# Mutating a minibinder against a Deinococcus GIY-YIG nuclease family protein

Target, a GIY-YIG nuclease family protein from Deinococcus: MTQTQPRVYKNFTPRMGVYVLRCPASDLTLLDLSPHVEGGVNRVRFQLDAGVYPDKDIQRRWTASGPDAFELEVLDELAYDPSKPADHDYSDELTELESLHRERLSLEPRPRNARGLR

Starting binder: QKYLSEKEIKKMAKLIKSAVKKYKEKNYDKDSKRELFKVLDSIERMLERRGLSPDDFWDKIIDYFKEQ

Co-folded model of the target and the binder:
């Protein structure tokens, strides 16, 4: 069956990796891993700008200091492995990548079962 | 289901844009903020029911925000 796209629907290989929210003035550094890291950055930026980010302390800091006081960006990417199936689950590799960055940045290990920027 | 259709993404983008516009036009008042939160929460709950990733949605929807 042939699917006709009346408008551009971007079919893409998502960038996977680690993204970061930093506030240098307050020594705040939070990391998250994602198989869709640009989506994570986009969601967090939208929610913070709109005033509806779920973590009230982070939202308060963003609102009080303004977006220019923060860095919200992709920190590192995990390359796809061509030797693996297209549907390979990269969860373990992403967890390892985030852990390396946490160690390098002298951050606490990600709490077990914690989701989101930590 | 592993993805959202183009029609679904455009519909959700329109809902989000409308709620944000109203929020800004109402000078960020409490009622329009609640409306925006309800739109976002409704989308998240729908994604969860279908087993879809919120990050995947936000990665895909950005193109529809930029096409304006």
């Amino acid at each position: 069956m042939t699917q006709t796209q009346p408008r551009v629907y971007k079919n893409f290989t998502p960038r996977m990796g680690v993204y970061v929210l930093r506030c240098p003035a307050s020594d705040l550094t939070l990391l998250d891993l994602s198989p869709h890291v640009e989506g994570g950055v986009n969601r967090v930026r939208f929610q913070l700008d709109a005033g509806v980010y779920p973590d009230k302390d982070i939202q308060r800091r963003w609102t009080a200091s303004g977006p220019d006081a923060f860095e919200l960006e992709v920190l590192d990417e995990l390359a796809y492995d061509p030797s693996k199936p297209a549907d390979h689950d990269y969860s373990d590799e992403l967890t390892e990548l985030e852990s390396l960055h946490r160690e390098r940045l002298s951050l606490e290990p990600r709490p077990r079962n914690a989701r989101g920027l930590r | 289901q592993k993805y959202l259709s183009e029609k679904e993404i455009k519909k959700m983008a329109k809902l989000i844009k409308s709620a944000v516009k109203k929020y800004k036009e109402k000078n960020y008042d409490k009622d329009s903020k609640r409306e925006l939160f309800k739109v976002l929460d409704s989308i998240e709950r729908m994604l969860e029911r279908r087993g879809l990733s919120p990050d995947d949605f936000w990665d895909k929807i950005i193109d529809y925000f930029k096409e304006q």

All structures here are computer models of the complex, and every binding outcome is a prediction from them, not a measurement.

1. The starting binder is our first working design. Its Ile62, in helix 3, rests against the target's Asn42. Does mutating Ile62 to Leu give a better predicted binder? No, the two are on par, so Ile62 stays. Leucine keeps the Asn42 contact while the binder shifts its position, suggesting that either shape serves here.

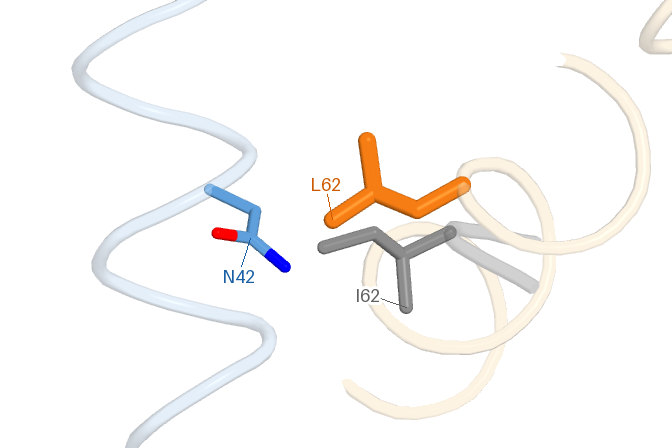
Ile62 to Leu near Asn42, with the old side chain in gray, the new one in orange and target residues in blue. Here and below, any dashes link polar atoms that lie close in one sampled model; the discussion ignores those that don't recur across predictions.

2. The binder's Asp59, in helix 3, touches the target's Phe12 and Gly39 and lies near the like-charged Glu38. Does Asp59 to Ile enhance predicted binding? No, it is essentially unaltered, and Asp59 stays. Isoleucine removes the charge and adds contact with His36 and Glu38, but a greasy group beside polar neighbors may offset any gain.

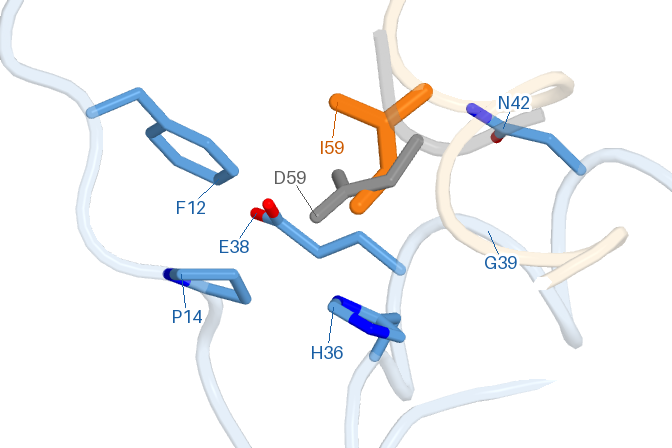
Asp59 to Ile, with target residues including Phe12, His36, Glu38 and Gly39.

3. Leu52, in a binder loop, has no lasting contact with the target. Is Leu52 to Ile a predicted improvement or a regression? An improvement, and it enters the working design. Isoleucine makes no lasting contact either, so the contacts do not explain the gain. Its branching near the backbone might steady the loop before helix 3.

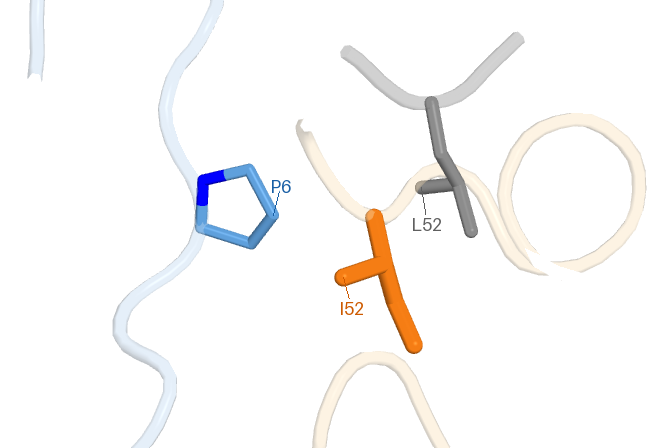
Leu52 to Ile, with the target's Pro6.

4. The binder's Phe65, in helix 3, leans on the target's Phe46. With Phe65 to Leu, is predicted binding up, down or flat? Flat, so Phe65 remains. Leucine also reaches Phe46, which suggests that a hydrophobic side chain is enough and the ring is optional.

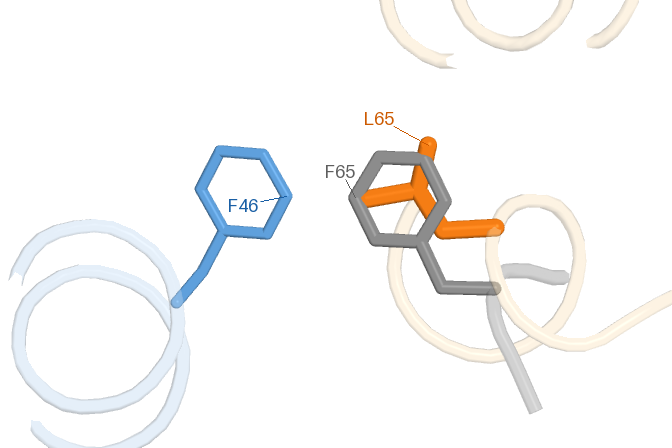
Phe65 to Leu, with the target's Phe46.

5. Tyr3, in the binder's opening loop, only grazes the target's Tyr9. Would Tyr3 to Thr be expected to bind better or worse? About the same, and the mutation is set aside. The small threonine loses that contact and the binder resettles, so the tyrosine probably contributes little.

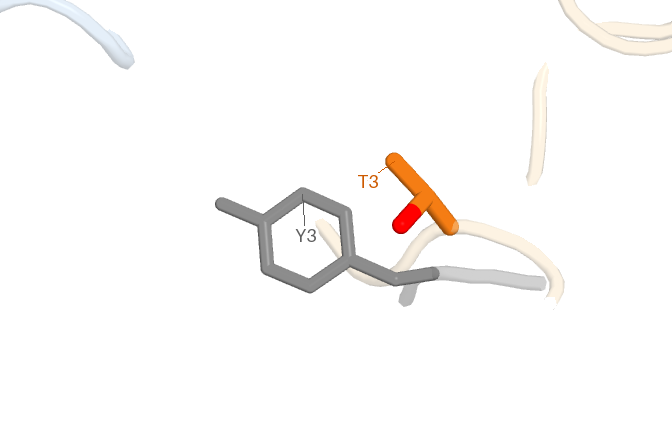
Tyr3 to Thr, with the old binder overlaid on the new pose and no target residue near enough to draw.

6. The binder's Tyr3 can also give way to a long, flexible side chain. Does Tyr3 to Met, replacing the ring that brushes the target's Tyr9, make a better predicted binder? No, they are level, and Tyr3 stays. Methionine finds no stable partner and the binder again moves, consistent with a position that matters little.

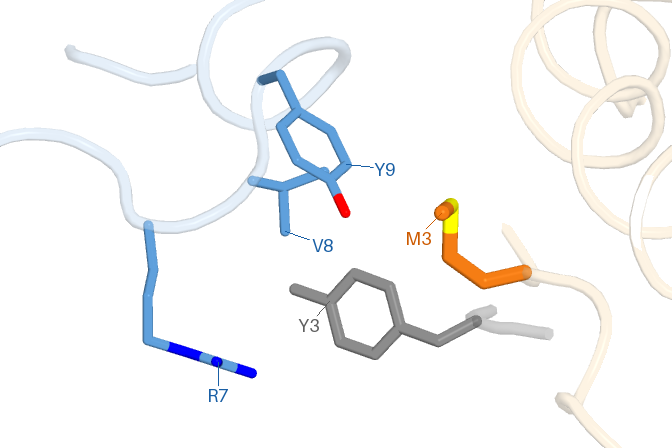
Tyr3 to Met, with the target's Arg7, Val8 and Tyr9.

7. The binder's Asp56, in helix 3, lies against the target's His36 and hydrogen-bonds to it. Does Asp56 to Gln enhance binding in the model? Yes, and Gln56 joins Ile52 in the working design. Glutamine still touches His36 but without the hydrogen bond, while the binder's Tyr23 recovers a bond to the target's Ala50 backbone seen at the start. A neutral polar group may let the binder seat better overall.

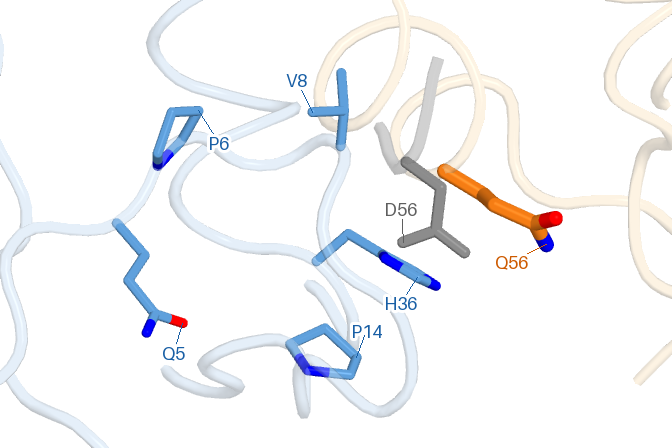
Asp56 to Gln, with target residues including Pro14 and His36.

8. The binder's Trp58, in helix 3, covers the target's Gly39, Arg43 and Phe46, and its backbone hydrogen-bonds to Asn42. Is Trp58 to Tyr an improvement or a regression in predicted binding? Neither, so Trp58 is kept. Tyrosine touches all four residues, though without that bond. Either broad ring can apparently cover this face of the target helix.

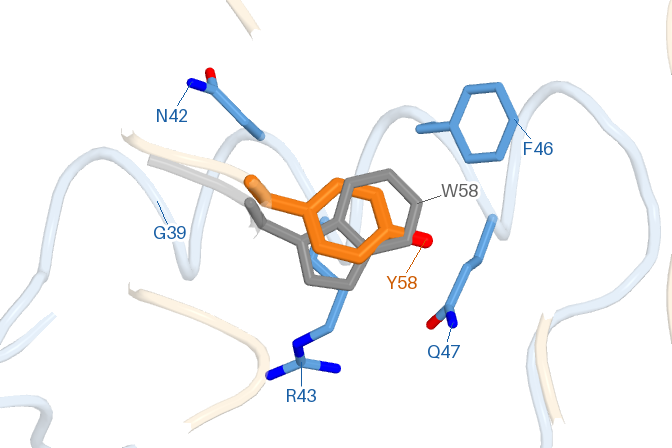
Trp58 to Tyr, with the target's Gly39, Asn42, Arg43, Phe46 and Gln47.

9. The binder's Gln56 sits against the target's His36. Does Gln56 to Ile send computed binding up, down or nowhere? Down, and Gln56 stays. Isoleucine touches His36 too, so contact alone does not account for the difference. Together with step 7, this suggests a preference for a flexible, polar but uncharged side chain.

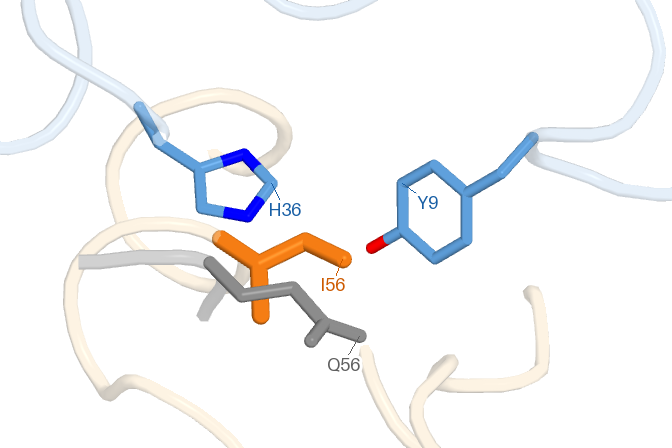
Gln56 to Ile, with the target's Tyr9 and His36.

10. The binder's Asp63, in helix 3, makes no persistent contact with the target. Would Asp63 to Gln be predicted to bind better or worse? Worse, so it is dropped. Glutamine finds no partner, and elsewhere the binder's Tyr23 and Lys33 lose their hydrogen bonds to the target's Ala50 and Gly51 backbone, while its Leu40 leaves Phe46. The aspartate may support the binder's seating indirectly.

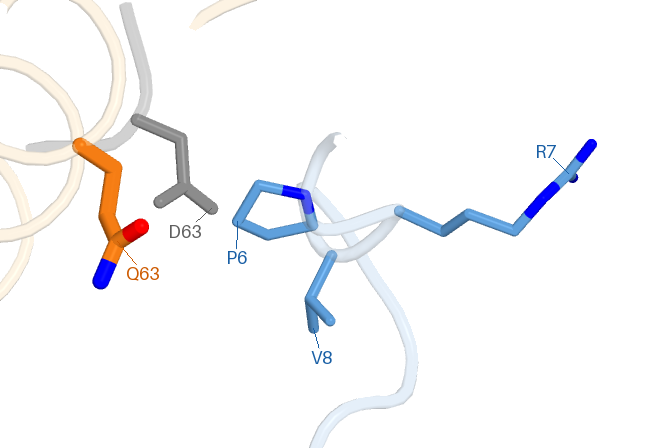
Asp63 to Gln, with the target's Pro6, Arg7 and Val8.

11. The binder's Ile16, in helix 1, presses on the target's Phe46. Is the Ile16 to Val variant the better binder in the model? Yes, by a wide margin, and Val16 is carried forward. Valine, one carbon smaller, keeps the Phe46 contact. The binder's Phe37 now meets the target's Pro54, and its Asp59 hydrogen-bonds to His36. Less bulk against Phe46 plausibly allows a closer fit on both sides.

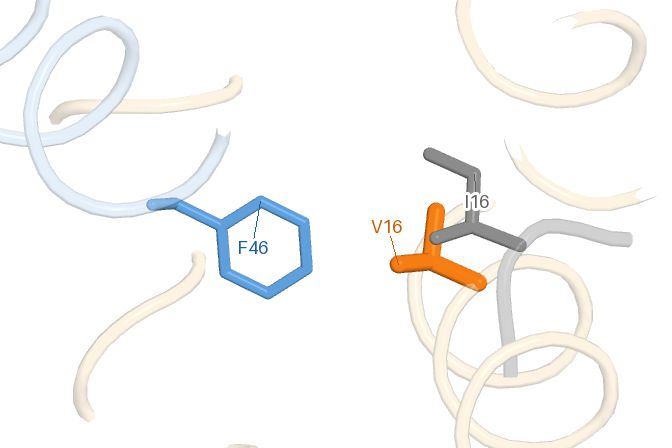
Ile16 to Val, with the target's Phe46.

12. The binder has its own Pro54, at the start of helix 3, with no sustained target contact. Does Pro54 to Glu enhance predicted binding? No, it reduces it sharply, and the proline stays. Glutamate touches the target's Arg43 without forming a salt bridge, and the binder's Phe37 loses the target's Pro54. Proline's rigid ring may help position the helix.

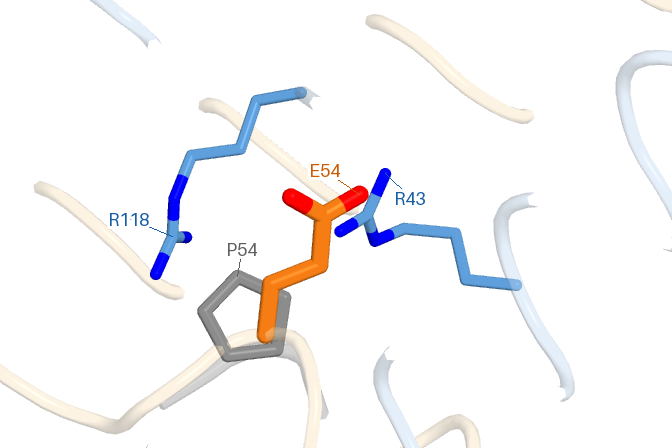
The binder's Pro54 to Glu, with the target's Arg43 and Arg118.

13. Lys26, in the binder's helix 1, does not engage the target. Is Lys26 to Asn a computed improvement or a regression? Neither, and Lys26 remains. Asparagine also makes no lasting contact, so the charge here seems unimportant.

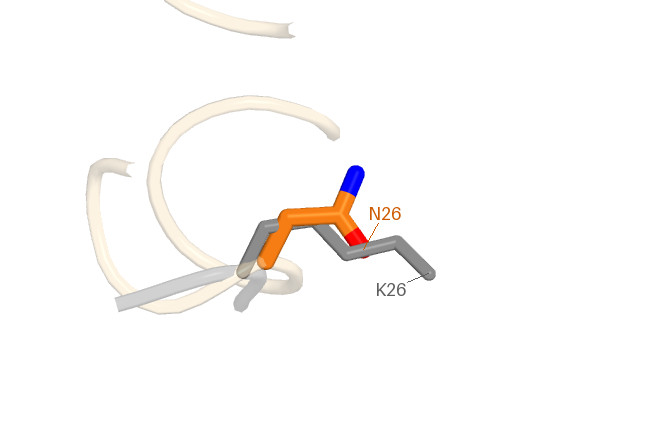
Lys26 to Asn, with no target residue near enough to draw.

14. Ser5, in the binder's opening loop, has no regular partner on the target. With Ser5 to Thr, is expected binding up, down or flat? Flat, so Ser5 stays. Threonine keeps the hydroxyl, and its extra methyl group finds nothing to hold.

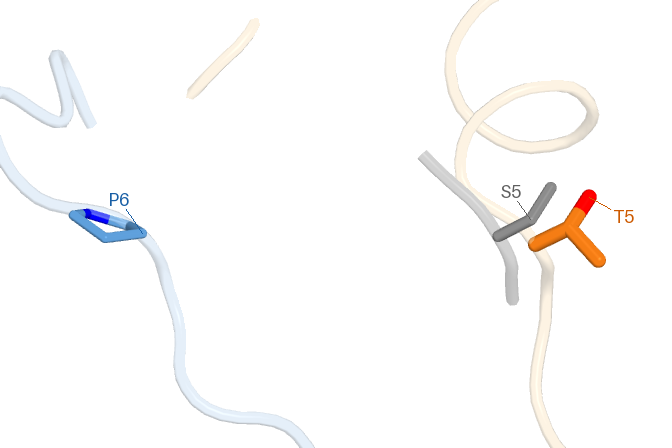
Ser5 to Thr, with the target's Pro6.

15. The binder's Glu6, in helix 1, has no stable target contact in the working design. Would Glu6 to Tyr bind better or worse in the model? About the same, and Glu6 is retained. The new ring and the binder's Lys60 both meet the target's Tyr9, but the binder's Phe37 parts from the target's Pro54. Gain and loss may cancel.

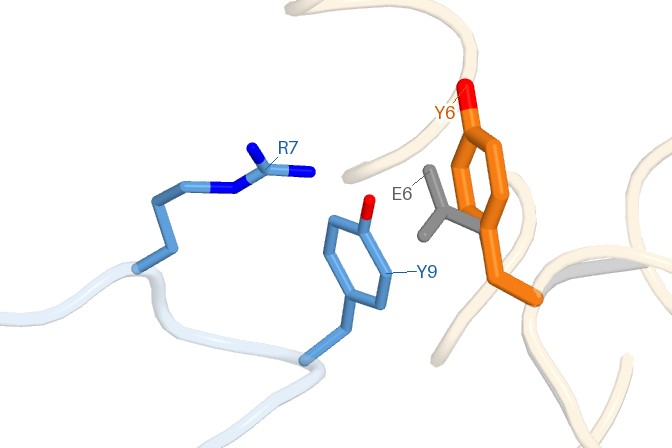
Glu6 to Tyr, with the target's Arg7 and Tyr9.

16. Gln1, at the binder's tip, makes only glancing contact with the target's Asp87. Does Gln1 to Asn give a better predicted binder? No, they are comparable, and Gln1 stays. The shorter amide loses that contact, which was probably worth little.

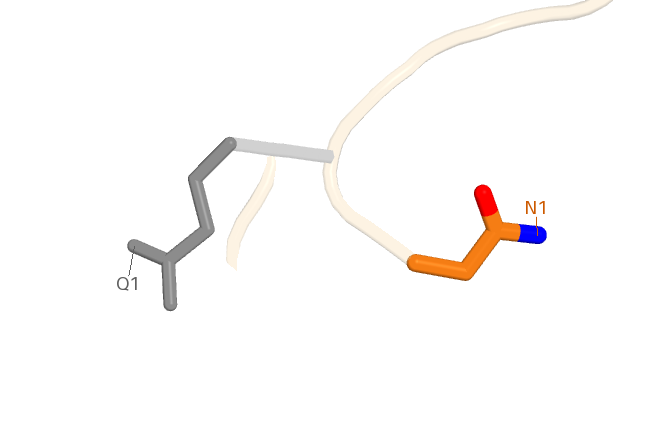
Gln1 to Asn, with the old binder overlaid on the new pose and no target residue near enough to draw.

17. The binder's Asp59 now hydrogen-bonds to the target's His36, touches Gly39 and remains near Glu38. Does Asp59 to Leu enhance modeled binding? No, it reduces it, and Asp59 is kept. Leucine touches Phe12, Glu38 and Gly39 but cannot make the hydrogen bond. The binder's Phe37 also loses the target's Pro54, while its Glu44 and Asp55 gain salt bridges to Arg118. Isoleucine was tolerated in step 2, before the His36 bond existed, so losing that bond may be the cost, though the side chains also differ.

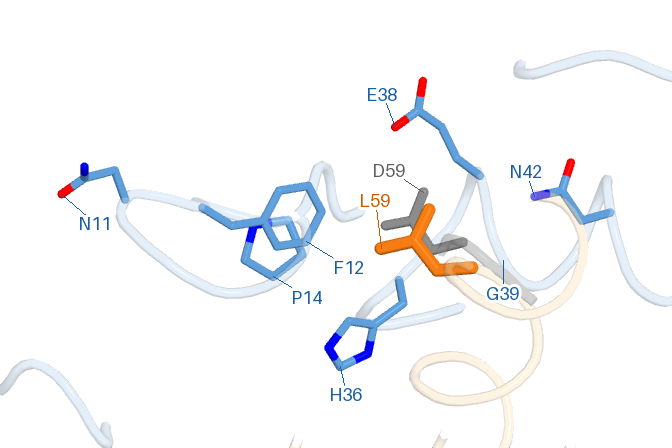
Asp59 to Leu, with target residues including Phe12, His36, Glu38 and Gly39.

The best design carries Ile16 to Val, Leu52 to Ile and Asp56 to Gln. It is predicted to bind far better than the starting binder, with a confidently modeled interface.

Final binder: QKYLSEKEIKKMAKLVKSAVKKYKEKNYDKDSKRELFKVLDSIERMLERRGISPDQFWDKIIDYFKEQ

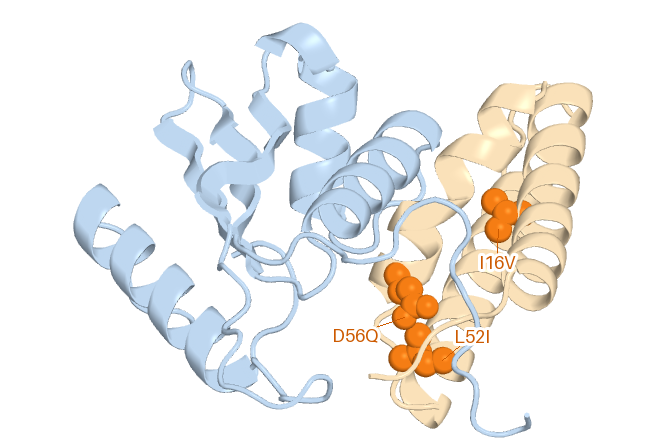
The final complex, with the target in pale blue, the binder in pale orange and the mutated side chains as orange spheres.

The predictions favor a hydrophobic cluster around the target's Phe46, formed by the binder's Val16, Val20, Leu40, Trp58 and Phe65. Position 16 does best with the smaller valine, position 58 accepts tryptophan or tyrosine, and position 65 accepts phenylalanine or leucine. Nearby, the binder's Leu36 and Phe37 cover the target's Val52, and isoleucine or leucine at 62 meets Asn42.

Polar contacts surround this cluster. The binder's Tyr23 and Lys33 bond to the target's backbone at Ala50 and Gly51, Asp55 pairs with Ser34 and Arg43, and Glu48 pairs with Arg115, although none of these was varied. Beside the target's His36, the models prefer glutamine at binder position 56 and a hydrogen-bonding aspartate at 59.

In this setting the predictions argue against Ile56, Leu59, Glu54 and Gln63 in the binder. They favor keeping its Ile52, Pro54 and Asp63, even though these make no lasting target contact, and show little response to the changes tried at positions 1, 3, 5, 6 and 26.